# Substitutions in a minibinder against a YbhB/YbcL family protein

Our target is a YbhB/YbcL family Raf kinase inhibitor-like protein: MRALILGAALAAAATPALAEFKLSSTNVKSGSPMAMAQVLGSCNGQNVSPALTWSGEPAGTQSFALTMVDTDAQNGRGWWHWSVFNIPASVHALAAGAGSEGSKDLPAGAIQGRTDFGFSHYGGPCPPASDHAHHYEITIYALKVQSLPLGETASGAQVGRSLGANTLATAKIVGRYGRSK

Our starting design is a minibinder of 72 residues: MKEEFSVGEDDIEELSEEDYKELIEVLKKKFSPEQIEELKKIKKDDPKAKEKNAALIFDFAEVAGRVRVKKK

A model of the two together, with the target as the first chain:
Amino acid sequence: MRALILGAALAAAATPALAEFKLSSTNVKSGSPMAMAQVLGSCNGQNVSPALTWSGEPAGTQSFALTMVDTDAQNGRGWWHWSVFNIPASVHALAAGAGSEGSKDLPAGAIQGRTDFGFSHYGGPCPPASDHAHHYEITIYALKVQSLPLGETASGAQVGRSLGANTLATAKIVGRYGRSK
Amino acid sequence: MKEEFSVGEDDIEELSEEDYKELIEVLKKKFSPEQIEELKKIKKDDPKAKEKNAALIFDFAEVAGRVRVKKK
């Protein structure tokens, strides 16, 4: 009686919740429209990068990276709105505006890569005026290395390749934004 | 020929001469002369100009990207 029940129950119940690596934001509720505060300045937004928090990374995490990509742009190839890497493993939040132009609020050692706009800070949503909203995937990466061999001029493709080689786990939220007529 | 724009250079550099000519035709239809002049004025090492014009840069890159994808 005990051996039959305990064997099955222990195997199922002892599994850690590895999907507990979570990303959240007080500024971006996943699946919901993004606020004008986060929208690109040249689209009459405030260009304030979202506040972000994460937790539950796997053991062996040595650093984090964060990206925002418009997955609907470029026929699905994507548009890199923001990348931040070399975030220390002791850091689990970015304040609102930490990635915006002129910010002093990035964690020590963190680097922002070059967006597809051509500058190396947060660039908010501004899809073309259309009848559908774009999806902005904000992803946190738990990395097995302390740093990526990249600088502030690293393109989205360079960041993406380095993430692919070093990622232990990811978590994401998806904001939407579209301009009404 | 392809040095008129400092933004979107990676996509433009990959276009053939004929596809670049098609891109210019499409740009003239989708953008005003003033917008095209604004794009040409953006210097490669001027992040403030890029932020000011970021929406225009995105729209330009969407057009250039469509021309490149059609080539494949």

The site is mostly target loops, with strands contributing D70, W79 and H134. The binder meets it chiefly through helix 4, which runs from the target's G118 and H121, past a hydrophobic patch of L40, F117 and F119, across W79 and P128, to a polar edge at Q74 and R77. Binder helix 1 also reaches that edge.

All structures and binding effects here come from computation, not measurement. Each mutant is compared with the parent, meaning the best design so far.

## E51Y

Binder E51, in helix 4, hydrogen-bonds to target H121 and lies against F119 and the similarly charged E101. After E51Y, how well does this binder bind?

Prediction: Probably far less well than before. The mutant has no reliable pose. Tyrosine removes the charge repulsion, but its ring may be too bulky to preserve the fit against target H121.

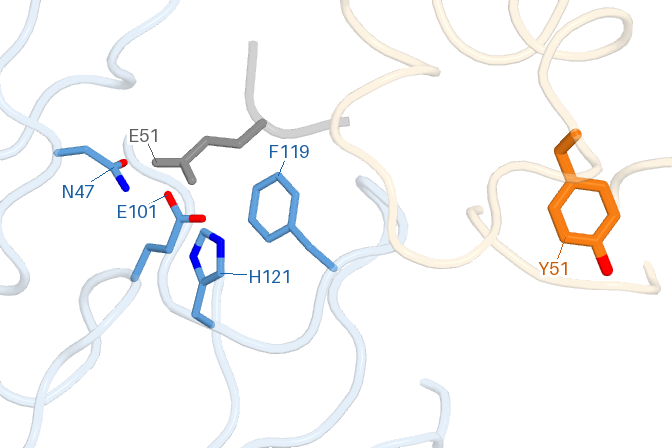
E51Y laid onto the parent's pose, with the old side chain gray, the new one orange, and target N47, E101, F119 and H121 blue. Throughout, dashed lines are the polar contacts of just the one model drawn; the discussion ignores those that don't recur across predictions.

## A54M

Binder A54, a turn further along, rests its methyl group on target L40, F117 and F119. Does A54M help or harm binding?

Prediction: It harms binding greatly. No dependable complex emerges. Methionine suits a hydrophobic patch chemically, so the likely trouble is its length, which could hold the helix off the surface.

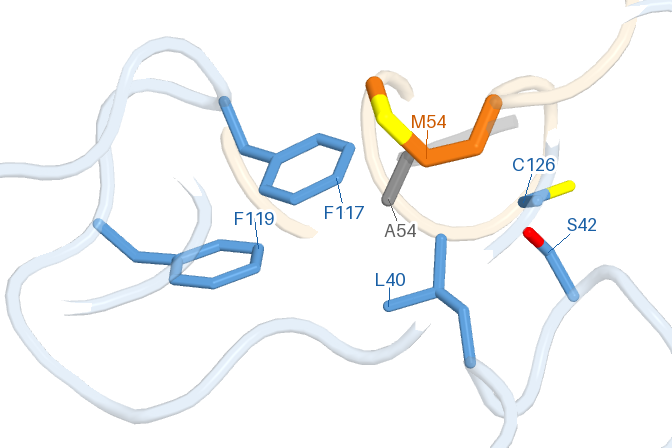
A54M among target L40, S42, F117, F119 and C126.

## E51K

E51K reverses the charge of the binder glutamate that sits beside target E101 and bonds to H121. Is this an improvement or a regression from the parent?

Prediction: A large regression. The binder's placement becomes uncertain. Lysine could in principle pair with target E101, but it cannot accept a hydrogen bond from H121, which may matter more.

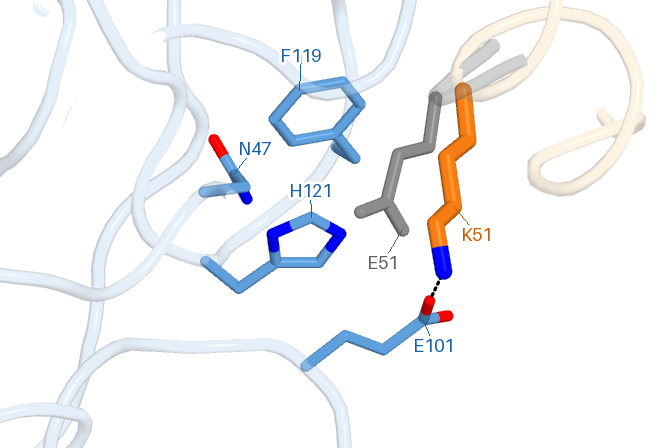
E51K beside target N47, E101, F119 and H121.

## F58R

Binder F58, in the middle of the helix 4 contact face, nestles against target A73, W79, P127 and P128. After F58R, does the binder attach better?

Prediction: No, about as before, so the parent stays. Arginine still leans on target W79 and P128 and adds a salt bridge to D70, while binder E62 loses a hydrogen bond to target Q74. The gains and losses plausibly cancel.

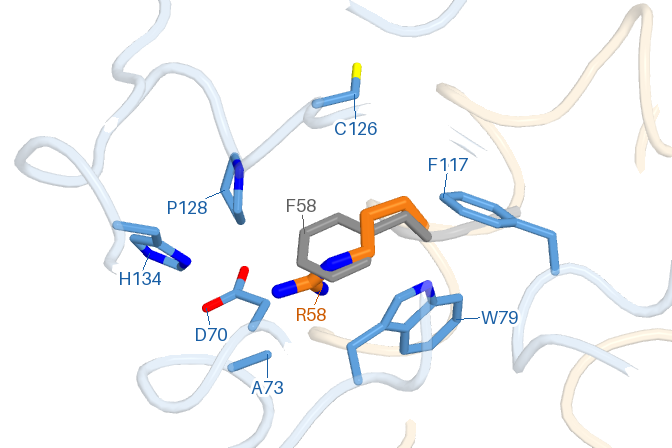
F58R with target D70, A73, W79, P128 and their neighbors.

## E62S

Binder E62, in helix 4, makes hydrogen bonds to target Q74, including to its backbone. Is the E62S mutant a weaker or stronger partner?

Prediction: Weaker, it appears. There is no trustworthy pose to inspect, but serine is probably too short to reach the groups that glutamate bonds to.

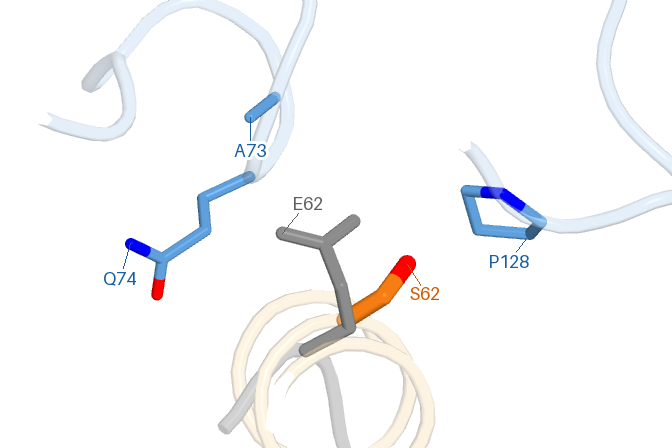
E62S near target A73, Q74 and P128.

## R68E

Binder R68, late in helix 4, holds its positive charge close to that of target R77. How well does the binder bind after R68E?

Prediction: Probably about as well as before, and the substitution is not kept. E68 forms a salt bridge with target R77, and packing increases elsewhere. However, the bridges from binder D11 to target R77 and from binder K48 to target E101 disappear, suggesting an even trade.

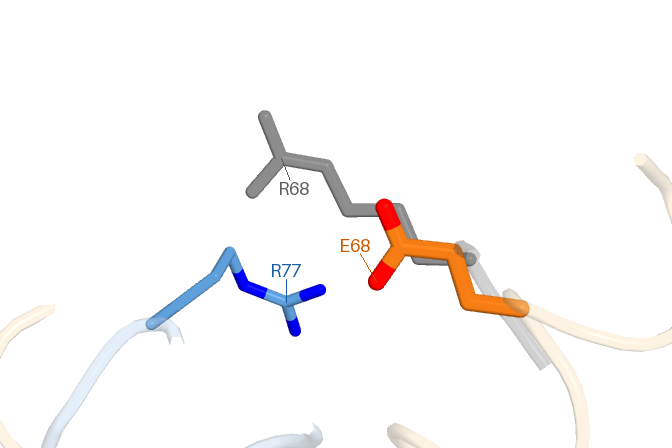
R68E opposite target R77.

## F58W

F58W enlarges the binder ring that contacts target A73, W79, P127 and P128. Does that help or harm binding?

Prediction: It harms binding severely, leaving no well-defined pose. Since flexible arginine is tolerated here, the problem is probably the broad, rigid shape of tryptophan more than size alone.

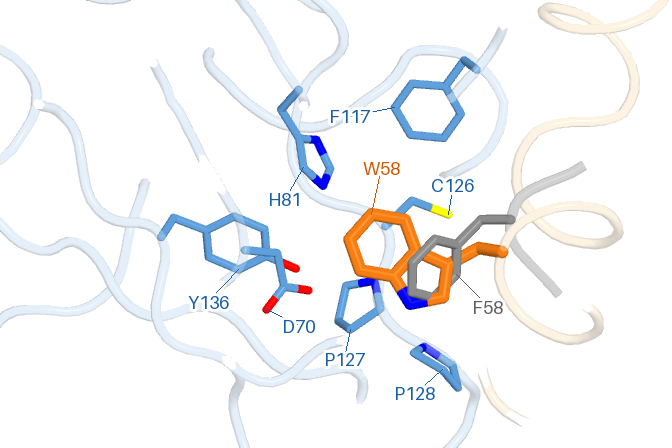
F58W amid target D70, H81, F117, C126, P127, P128 and Y136.

## K50L

Binder K50, early in helix 4, touches target G118 and hydrogen-bonds to its backbone. In terms of binding, is K50L an improvement or a regression?

Prediction: An improvement, and this mutant becomes the parent. Leucine stays against target G118 without the hydrogen bond. Binder I57 gains contact with target W79, while binder K48 loses its bridge to target E101. Leucine favors helices and is cheaper to shield from water than lysine, which may outweigh the lost polar contacts.

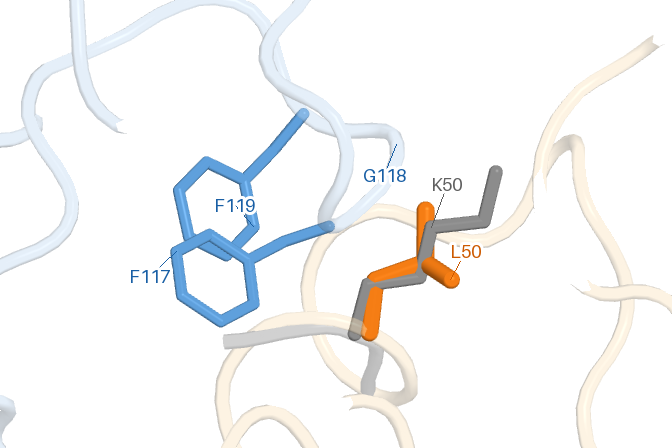
K50L alongside target F117, G118 and F119.

## K52H

Binder K52, in helix 4, only grazes target S42. After K52H, does the binder attach better than its parent?

Prediction: No, it attaches far less well. No convincing pose remains, and the slight original contact does not explain so large an effect. Histidine's lower preference for helices might contribute.

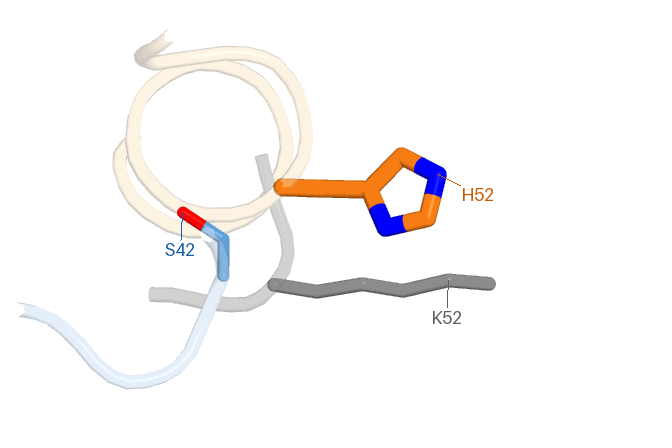
K52H next to target S42.

## A54W

A54W puts a large aromatic side chain where the binder's alanine meets target L40, F117 and F119. Is this mutant a weaker or stronger partner?

Prediction: Much weaker, it appears. The binder finds no settled position. Aromatic rings can pack well together, but there seems to be no room for tryptophan between the helix and this patch.

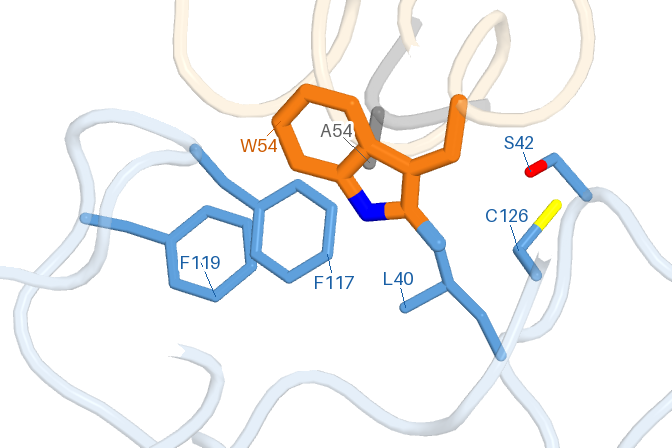
A54W facing target L40, S42, F117, F119 and C126.

## A54F

A54F gives the same binder position a single ring, facing target L40, F117 and F119. How well does this mutant bind?

Prediction: Probably far less well than the parent. Its pose is also uncertain. Methionine, tryptophan and phenylalanine differ in shape and flexibility, so their shared outcome points to a limit on size.

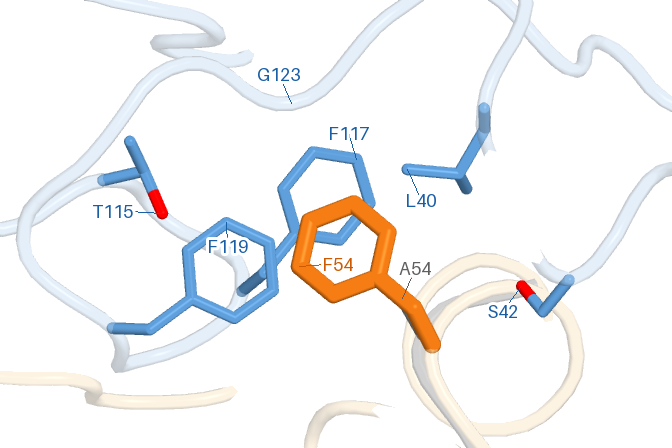
A54F laid onto the parent's pose, with target L40, S42, T115, F117, F119 and G123.

## D11I

Binder D11, in helix 1, pairs with target R77 in the starting design but has no consistent target contact in the current parent. Does D11I help or harm binding?

Prediction: It helps, and D11I joins K50L in the parent. Isoleucine itself merely brushes target Q74. Binder E14, however, now forms a salt bridge with target R77, and binder R68 bonds to target Q74 and lies against R77. The benefit may therefore be indirect, arising from how neighboring side chains settle.

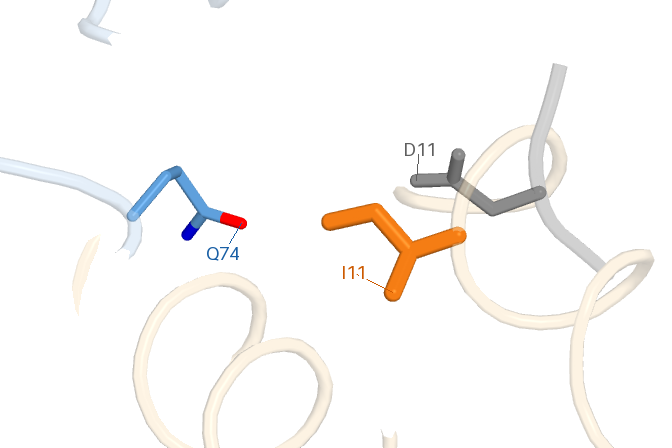
D11I near target Q74.

## A54M with K50L and D11I

In this parent, binder A54 still contacts target L40, F117 and F119. Is A54M an improvement or a regression in this setting?

Prediction: A large regression, again without a reliable pose. The substitutions elsewhere apparently make no extra room beneath this part of the helix.

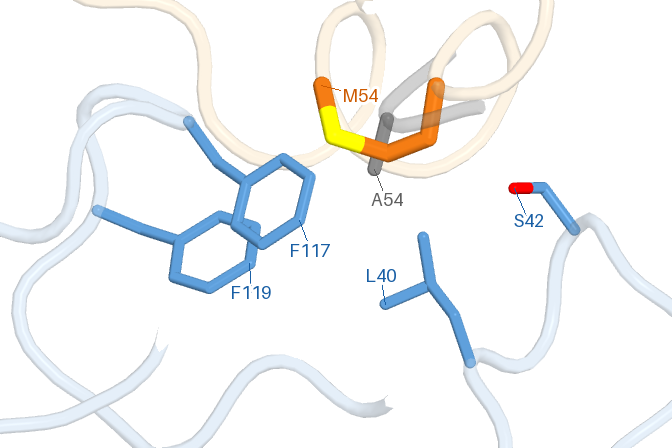
A54M against target L40, S42, F117 and F119.

## E62N

Binder E62 now touches target A73 and sits near the similarly charged D131, while keeping its hydrogen bonds to Q74. After E62N, which removes its charge, does the binder attach better?

Prediction: No, it attaches far less well. Asparagine retains only the bond to the backbone of target Q74. Binder A61 also loses its backbone bond to Q74, and binder E51 its packing against target E101. As with serine, a shorter side chain seems unable to support this network, whatever repulsion it relieves.

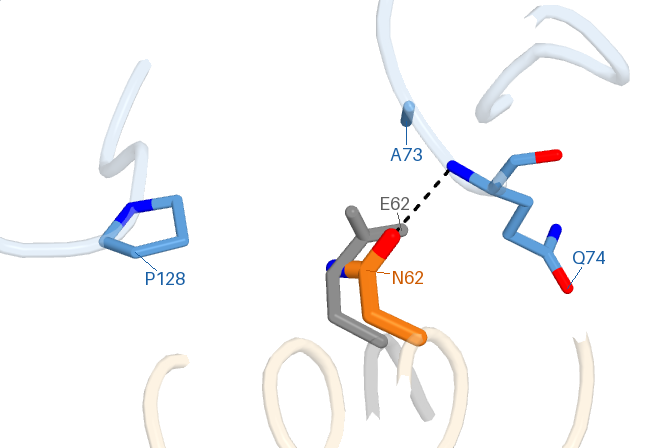
E62N beside target A73, Q74 and P128.

## G65E

Binder G65, in helix 4, makes only glancing contact with target Q74 and N75. Is the G65E mutant a weaker or stronger partner?

Prediction: Stronger, it appears, and it becomes the parent. Glutamate lies along target Q74 and N75 and forms a salt bridge with R77. Binder R68 gives up its bond to Q74 and its packing against R77, and binder V69 leaves N75. Filling the gap with a complementary charge likely outweighs those losses, and replacing glycine may also steady the helix.

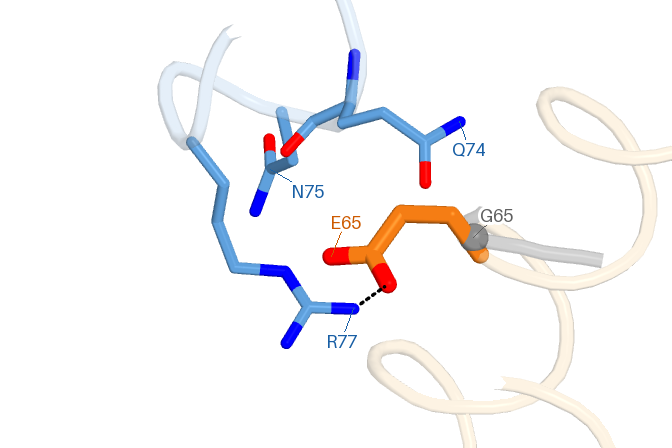
G65E with target Q74, N75 and R77.

## P47K

Binder P47, near the start of helix 4, has no lasting contact with the target. After P47K, how well does the binder bind?

Prediction: Probably about as well as before, so the parent stays. Lysine makes no regular contact either, and although binder E51 loses its packing against target E101, position 47 seems too remote to matter much.

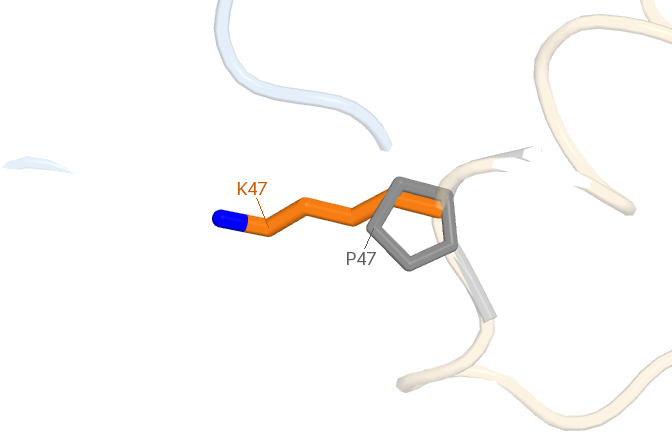
P47K, with no target residue close enough to be drawn.

## What this target wants from a binder

The best design carries K50L, D11I and G65E, and is predicted to bind far better than the start, with a confidently modelled interface: MKEEFSVGEDIIEELSEEDYKELIEVLKKKFSPEQIEELKKIKKDDPKALEKNAALIFDFAEVAERVRVKKK

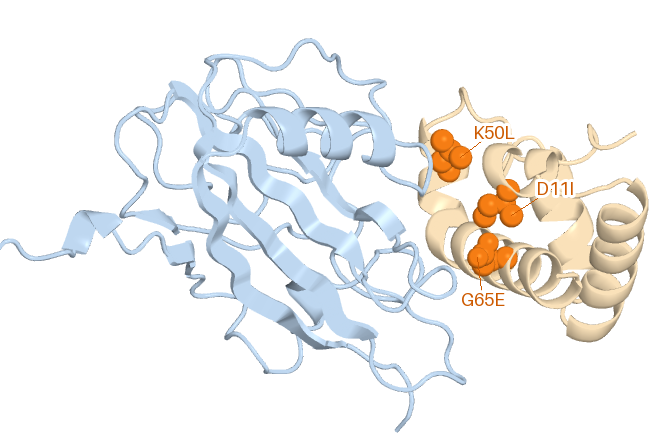
The whole final complex, with the target pale blue, the binder pale orange, and side chains that differ from the start as orange spheres.

The predictions favor an interface carried by binder helix 4. They call for a small residue, alanine, at position 54 against target L40, F117 and F119, and phenylalanine at 58 against target W79, P127 and P128, with arginine a comparable alternative. They favor glutamate at 51 and 62, bonding to target H121 and Q74 respectively, even though each sits near a negative charge.

Around that core, they favor leucine at binder position 50 against target G118, and glutamate at 65 reaching target R77. Isoleucine at 11 seems to help indirectly. In the best design, binder E14 also pairs with target R77, and binder R66 with target D131.

They argue against bulky side chains at binder position 54, tryptophan at 58, shorter polar residues at 62, tyrosine or lysine at 51, and histidine at 52. Removing a like-charge pairing brings no predicted gain at 51, 62 or 68, so check what else a side chain and its neighbors are doing before you replace it.